# A minibinder at the strand and helix surface of an Lrp/AsnC domain

## The starting interface

The starting design is an 83-residue minibinder that lays its fourth strand alongside a strand of its target, an Lrp/AsnC ligand binding domain-containing protein from Micrococcaceae. All structures and outcomes here are predicted rather than measured, and real binding may differ.

Target sequence: MTRLENEVLDNPDRRIPPAALGYGLLSFIELHVDQRYLEEITAKLATIPEVLEAHGLTGNADILVRVAAKDAEQLFRVHGQLLHIDGVNRADSALSMAQLVPYRTTALLRHSLQTSSQ

Starting binder sequence: SVEFLRRIAKENGYKIEVIPNPETGFPAYIHVEGKGWTLELRAEGDEYSLKLRSEVLDPDDVPKPATFVEHFRIERELEKAAQ

Folding the sequences together gives this model.
Amino acid sequence: MTRLENEVLDNPDRRIPPAALGYGLLSFIELHVDQRYLEEITAKLATIPEVLEAHGLTGNADILVRVAAKDAEQLFRVHGQLLHIDGVNRADSALSMAQLVPYRTTALLRHSLQTSSQ
Amino acid sequence: SVEFLRRIAKENGYKIEVIPNPETGFPAYIHVEGKGWTLELRAEGDEYSLKLRSEVLDPDDVPKPATFVEHFRIERELEKAAQ
Repeated sequence: MTRLENEVLDNPDRRIPPAALGYGLLSFIELHVDQRYLEEITAKLATIPEVLEAHGLTGNADILVRVAAKDAEQLFRVHGQLLHIDGVNRADSALSMAQLVPYRTTALLRHSLQTSSQ
Repeated sequence: SVEFLRRIAKENGYKIEVIPNPETGFPAYIHVEGKGWTLELRAEGDEYSLKLRSEVLDPDDVPKPATFVEHFRIERELEKAAQ
């Protein structure tokens, strides 16, 4: 427990909001891909600094990418970069208007401790 | 302005729909259909929402949807200043 909390709290990737770096636009980009290219796509996503995270999905979209940008031109440049990766057939971007529930794990940790003490 | 957005769309061969705010006359909604992509912009209080969907986006055309976004953002700022 203490080790997990220290690991999360000491990780600067979790502490620094993109807006503090001047990246005030957050977007979610849904990618539809040819699964034969998944390894290549993943490797290319990891080279793009505006890509904060990416998740493989089992729904309508194949990959959900979270992107930070300074302005709309940069956002669309990243969108185009993703679309032009071999194996990407479609990209759908939506701007995040508000973070309704922020990323956090402290509530989960508290819940886990509560159920374990029973 | 609405006329500026329509002119830019016409010059590039895009289809555009612009719906103004009836109280202020400023754009409240813009839908642009480009070659293989669509852009939607909607006023949301003091902010706006943006959706870009694409199956094709020529690398030389990447800045073009950004022009509509920048102009819409400026119109949003002008609307706020007018109120």

Binder L50, L52 and S54 form backbone hydrogen bonds with target L95, S93 and A91, respectively, and binder S54 also bonds to target H79. The following loop reaches target H84, and the binder's second helix covers target F76. Below, target residues are always identified as such, and all others belong to the binder. Each variant is built on and compared with the baseline, the best design up to that point.

## The paired strand and the adjoining helix

Swapping in E44Y/K51F/K64T is predicted to give a stronger binder, which becomes the baseline. On the paired strand, F51 keeps the lysine's contact with target A94 and adds target D92, plausibly because a broad ring covers more of the sheet. Y44 meets target M97 as the glutamate did, and position 64 has no lasting contact in either form. P59 and V62 lose their contacts, and no single swap can be credited with the gain.

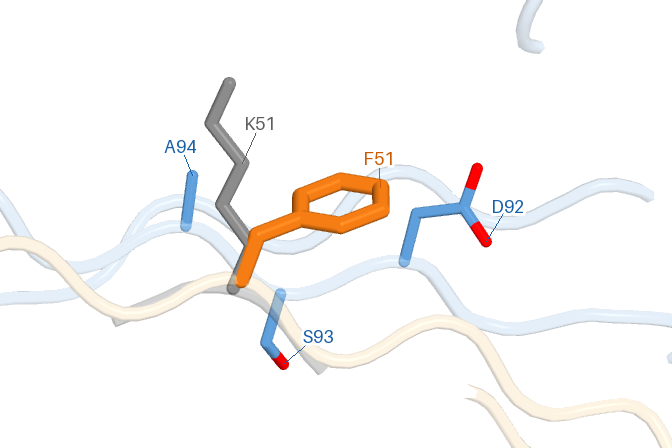
K51F beside target D92, S93 and A94, with the old side chain in gray, the new one in orange and target residues in blue. Here and below, any dashes link polar atoms that lie close in one sampled model; the description keeps to bonds found in a majority of the models.

What R53K/E75L does is leave predicted binding about as it was, so the baseline stands. On the strand, K53 still touches target D92 but lacks the arginine's salt bridge to it. In the helix, L75 grazes target F76, where the glutamate had no steady partner. The swaps could each be neutral, or their effects could cancel.

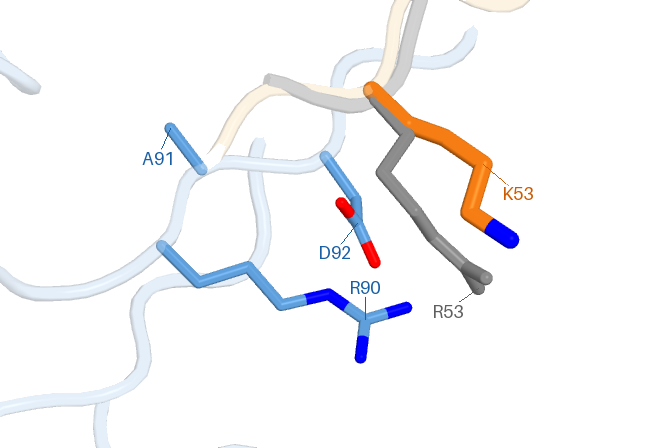
R53K opposite target R90, A91 and D92.

Set against the baseline, P65K is predicted to bind far worse and is dropped. The lysine keeps the proline's contact with target F76 and adds target E73, an apparently suitable partner for a positive charge. However, the binder shifts, separating Y44 from target M97, L50 from target F76 and F51 from target D92. These losses may outweigh the new contacts.

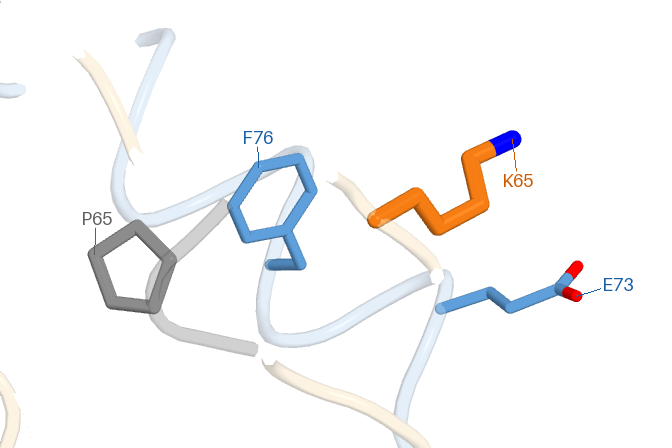
P65K near target E73 and F76, with the old binder laid onto the new pose.

Swapping in R53K alone is expected to weaken binding, so arginine stays. The salt bridge to target D92 again disappears, as does packing against target R90, whose like charge remains close. Arginine's flat guanidinium group probably suits this mixed-charge patch better, and a new hydrogen bond from S54 to the backbone of target A91 does not appear to compensate.

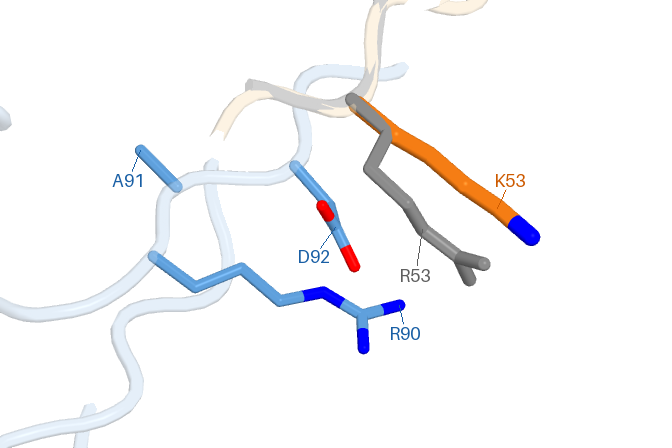
The R53K swap with target R90, A91 and D92.

What E75L does on its own is boost predicted binding, and it is carried forward. Leucine reaches from the helix to target M97, a nonpolar side chain with which the glutamate made no steady contact. The binder also resettles, bringing S54 and V56 against target L83 while Y44 leaves target M97. This gain suggests that E75L offset R53K when the two came together.

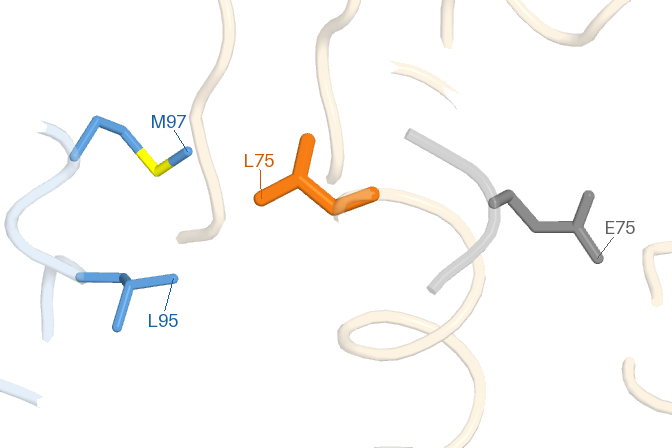
E75L beside target L95 and M97, with the old binder laid onto the new pose.

## The loop and its flanking residues

The E55G/V56Q variant is computed to bind far worse than the baseline and is discarded. In the baseline loop, E55 lies against target R90, while V56 touches target L83 and pairs its backbone with target N89. The variant cannot be placed reliably, so its contacts are unknown. A flexible glycine and the loss of a nonpolar valine may loosen this end of the strand pairing.

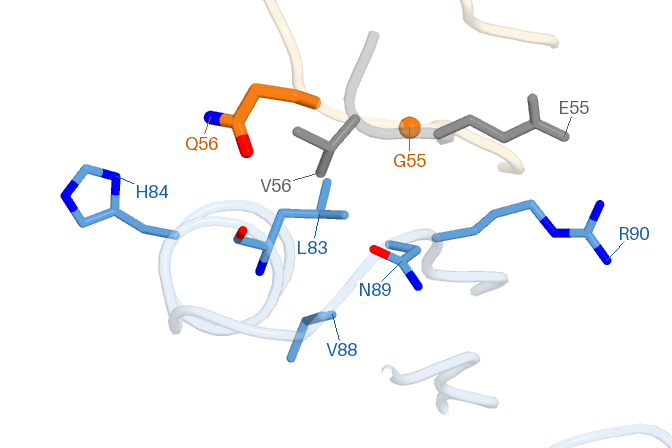
E55G/V56Q with target L83, H84, V88, N89 and R90.

Introducing T64P leaves a much weaker binder in the prediction, so threonine is retained. T64 only brushes target F76, and proline finds no steady partner, yet the binder moves and S54 and V56 part from target L83. Proline restricts the backbone and lacks an amide hydrogen, so it may alter how the helix sits relative to the loop.

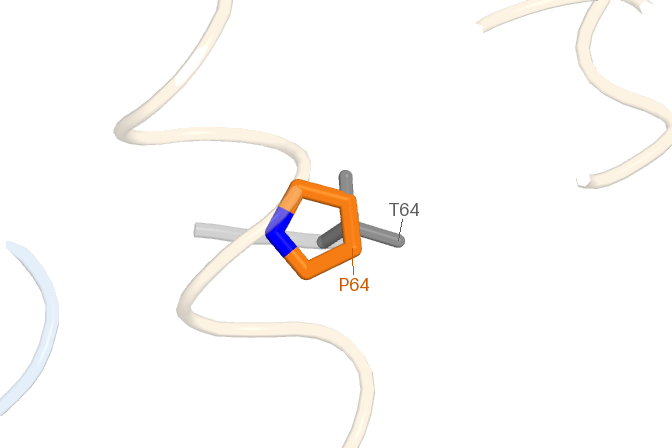
T64P, with no target residue near enough to be drawn.

The effect of L52I/S54F/D61L is to reduce predicted binding sharply, and none of the swaps is kept. Beforehand, L52 rests against target F76 and H79, S54 hydrogen-bonds to target H79, and D61 in the loop skims target L83 and H84. No dependable arrangement emerges afterwards. Crowding by phenylalanine in the serine's small space is a plausible cause, although the other swaps may contribute.

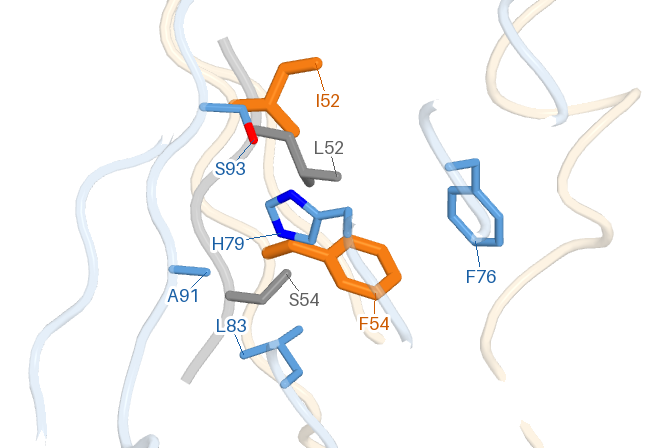
L52I/S54F among target F76, H79, L83, A91 and S93.

Compared with the baseline, V56Y is predicted to bind worse and is set aside. Valine sits against target L83 and forms a backbone hydrogen bond with target N89, whereas tyrosine hardly reaches the former and loses the latter. The binder shifts, and S54 loses its packing with target H79 and L83. The ring seems too large for this corner.

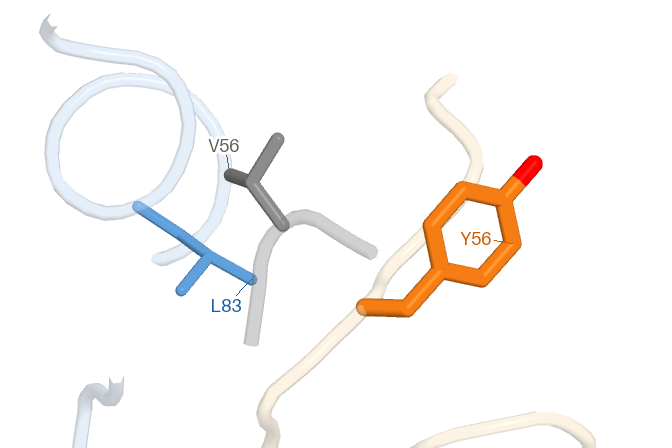
V56Y next to target L83, with the old binder laid onto the new pose.

## The helix face and the neighbouring strand

Swapping in L50A/F51Y/F68Y is expected to yield a weaker binder, and the baseline holds. On the strand, A50 preserves the contacts with target L95, and Y51 adds target S93. In the helix, Y68 stays on target F76 but trades target A72 for target H79, G80 and L83. As the binder moves, V62, P63 and P65 leave target F76, which may explain the decline, though the swaps cannot be separated.

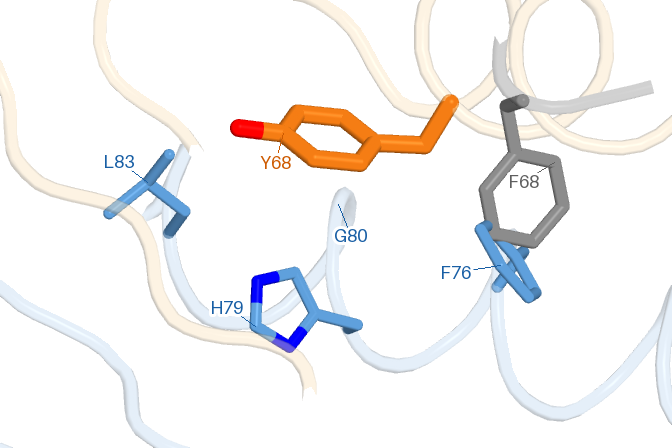
F68Y with target F76, H79, G80 and L83, the old binder laid onto the new pose.

What E79Y does is cut modelled binding severely, so glutamate remains. E79, late in the helix, makes only glancing contact with target M97, and tyrosine establishes no stable contact of its own. Farther away, V62, P63 and P65 lose target F76, while E55 gains a salt bridge to target R90. The local contacts do not explain so large a decline.

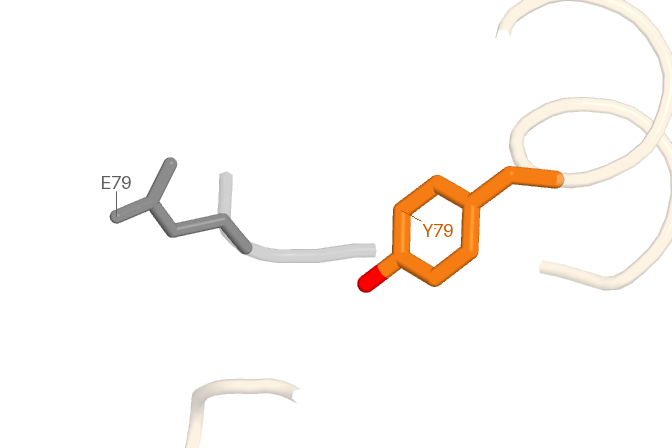
E79Y, with the old binder laid onto the new pose and no target residue close enough to draw.

The Y48F/P65K variant is predicted to bind better than the baseline and replaces it. On the strand, F48 brushes target M97 just as tyrosine did, while K65 again adds target E73 to its contact with target F76. The loop changes partners: V56 releases target L83 and N89, L57 gains target F76 and a backbone hydrogen bond to target H84, and P59 meets that same histidine. Since P65K fared badly earlier, its effect appears to depend on context, perhaps on E75L or Y48F.

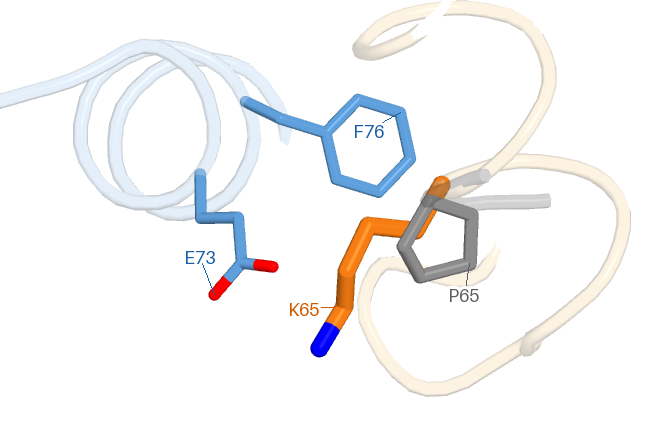
P65K facing target E73 and F76.

## Side chains across the loop, strand and helix

Introducing E55I/P59Q is predicted to leave a far weaker binder, and both loop swaps are rejected. In the baseline, E55 leans on target R90 and P59 fits against target G80 and H84. The variant has no trustworthy placement to compare. Removing a negative charge near the arginine, or the proline's restraint on the loop, could be responsible.

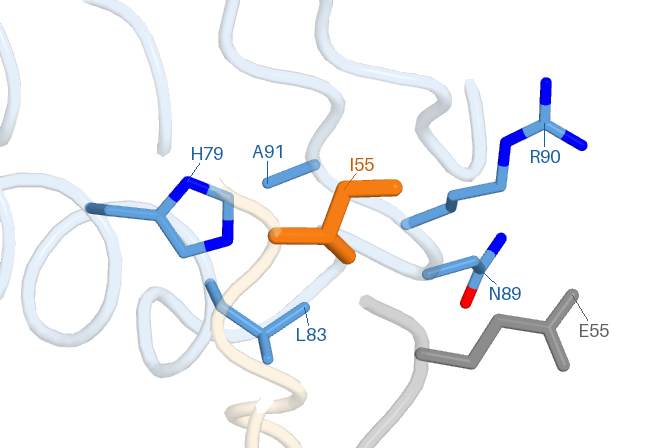
E55I with target H79, L83, N89, R90 and A91, the variant laid onto the earlier design's pose.

The effect of F51I/T64S is to reduce computed binding, so neither is adopted. F51 spans target D92, S93 and A94, but isoleucine reaches only the alanine. Serine likewise makes lighter contact with target F76 than threonine does, and R53 loses its salt bridge to target D92. Smaller side chains seem to cover these surfaces less well, although their separate effects are unknown.

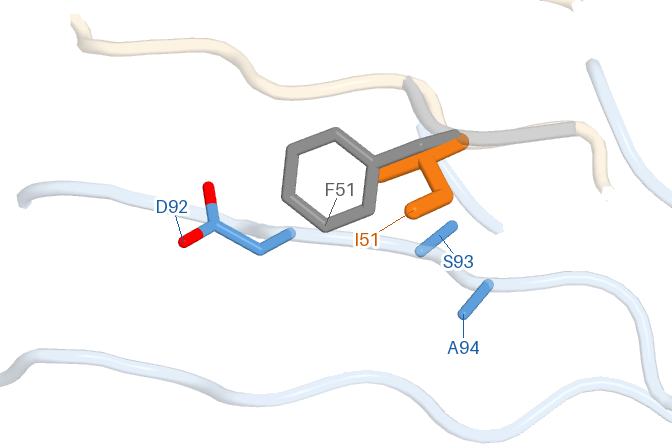
F51I across from target D92, S93 and A94.

Against the baseline, R53I/S54L is predicted to bind far worse and is not retained. These strand swaps remove the side chains that form the salt bridge to target D92 and the hydrogen bond to target H79. The resulting complex is too uncertain to interpret, but neither nonpolar replacement can supply such bonds.

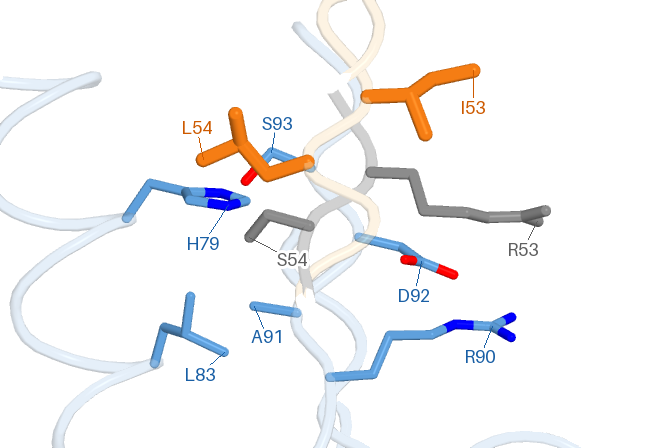
R53I/S54L with target H79, L83, R90, A91, D92 and S93, the variant laid onto the earlier design's pose.

Swapping in F68H is expected to weaken binding greatly, so phenylalanine stays. F68 projects from the helix into a nonpolar patch formed by target A72, L75 and F76. Histidine holds no steady contact, and as the binder shifts, F51 loses target S93 and A94. The smaller, more polar ring is probably a poor match for this patch.

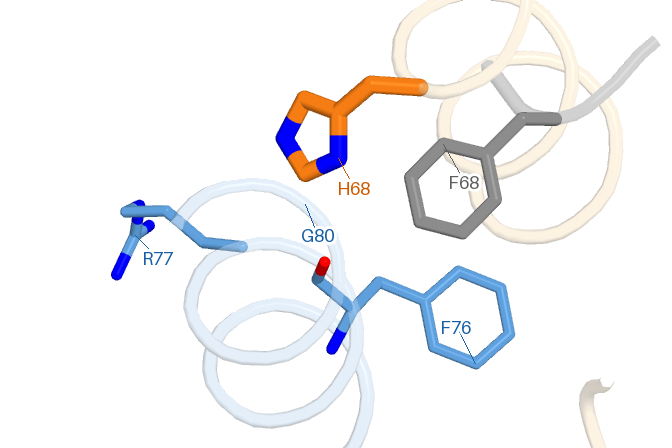
F68H near target F76, R77 and G80, with the old binder laid onto the new pose.

What S54A/R76H does is lower predicted binding steeply, leaving the baseline unchanged. A54 preserves the backbone pairing with target A91 but loses both the hydrogen bond and the packing with target H79. In the helix, H76 gives up the arginine's faint contacts with target L25 and M97. The missing hydroxyl is a plausible cause, consistent with the other replacements of S54, though none was made alone.

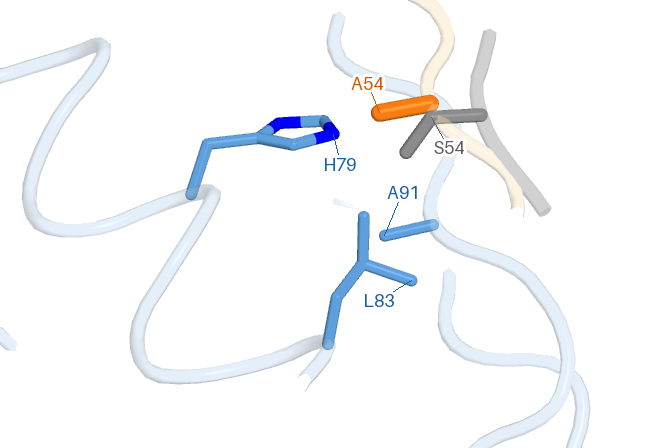
S54A beside target H79, L83 and A91.

## The interface as a whole

The best design carries E44Y/Y48F/K51F/K64T/P65K/E75L. It is predicted to bind far better than the starting design, and its interface is modelled with confidence.

Final binder sequence: SVEFLRRIAKENGYKIEVIPNPETGFPAYIHVEGKGWTLELRAYGDEFSLFLRSEVLDPDDVPTKATFVEHFRILRELEKAAQ

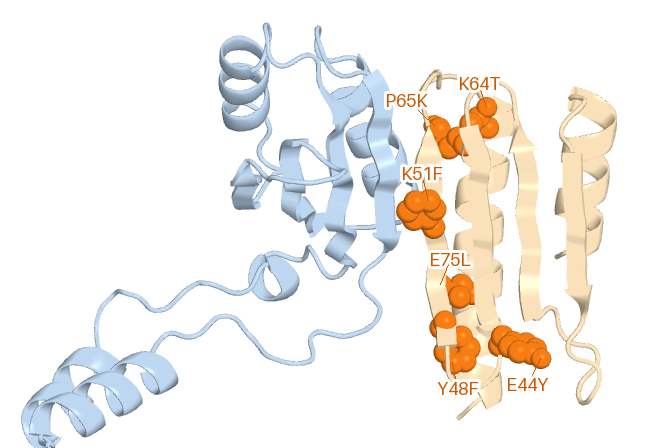
The whole final complex, with the target in pale blue, the binder in pale orange and side chains that differ from the start as orange spheres.

The predictions favor a strand paired with the target through L50, L52 and S54. Along it, they prefer an aromatic ring at 51 over target D92 to A94, arginine at 53 for the salt bridge to target D92, and a small hydrogen-bonding serine at 54 beside target H79. Of these preferences, only arginine over lysine is isolated by a single swap.

On the helix, they favor a largely nonpolar face: F68 against target A72, L75 and F76, the unvaried F72 against target L25, A72 and L95, and L75 against target M97. T64 and K65 also cover target F76, although the lysine is favored only in the design containing F48 and L75.

The changes to avoid, according to these predictions, are proline at 64, histidine at 68 and tyrosine at 56 or 79. Evidence from combined swaps also argues against nonpolar replacements at 53 and 54, and against disturbing E55 and P59 in the loop that joins the two binding surfaces.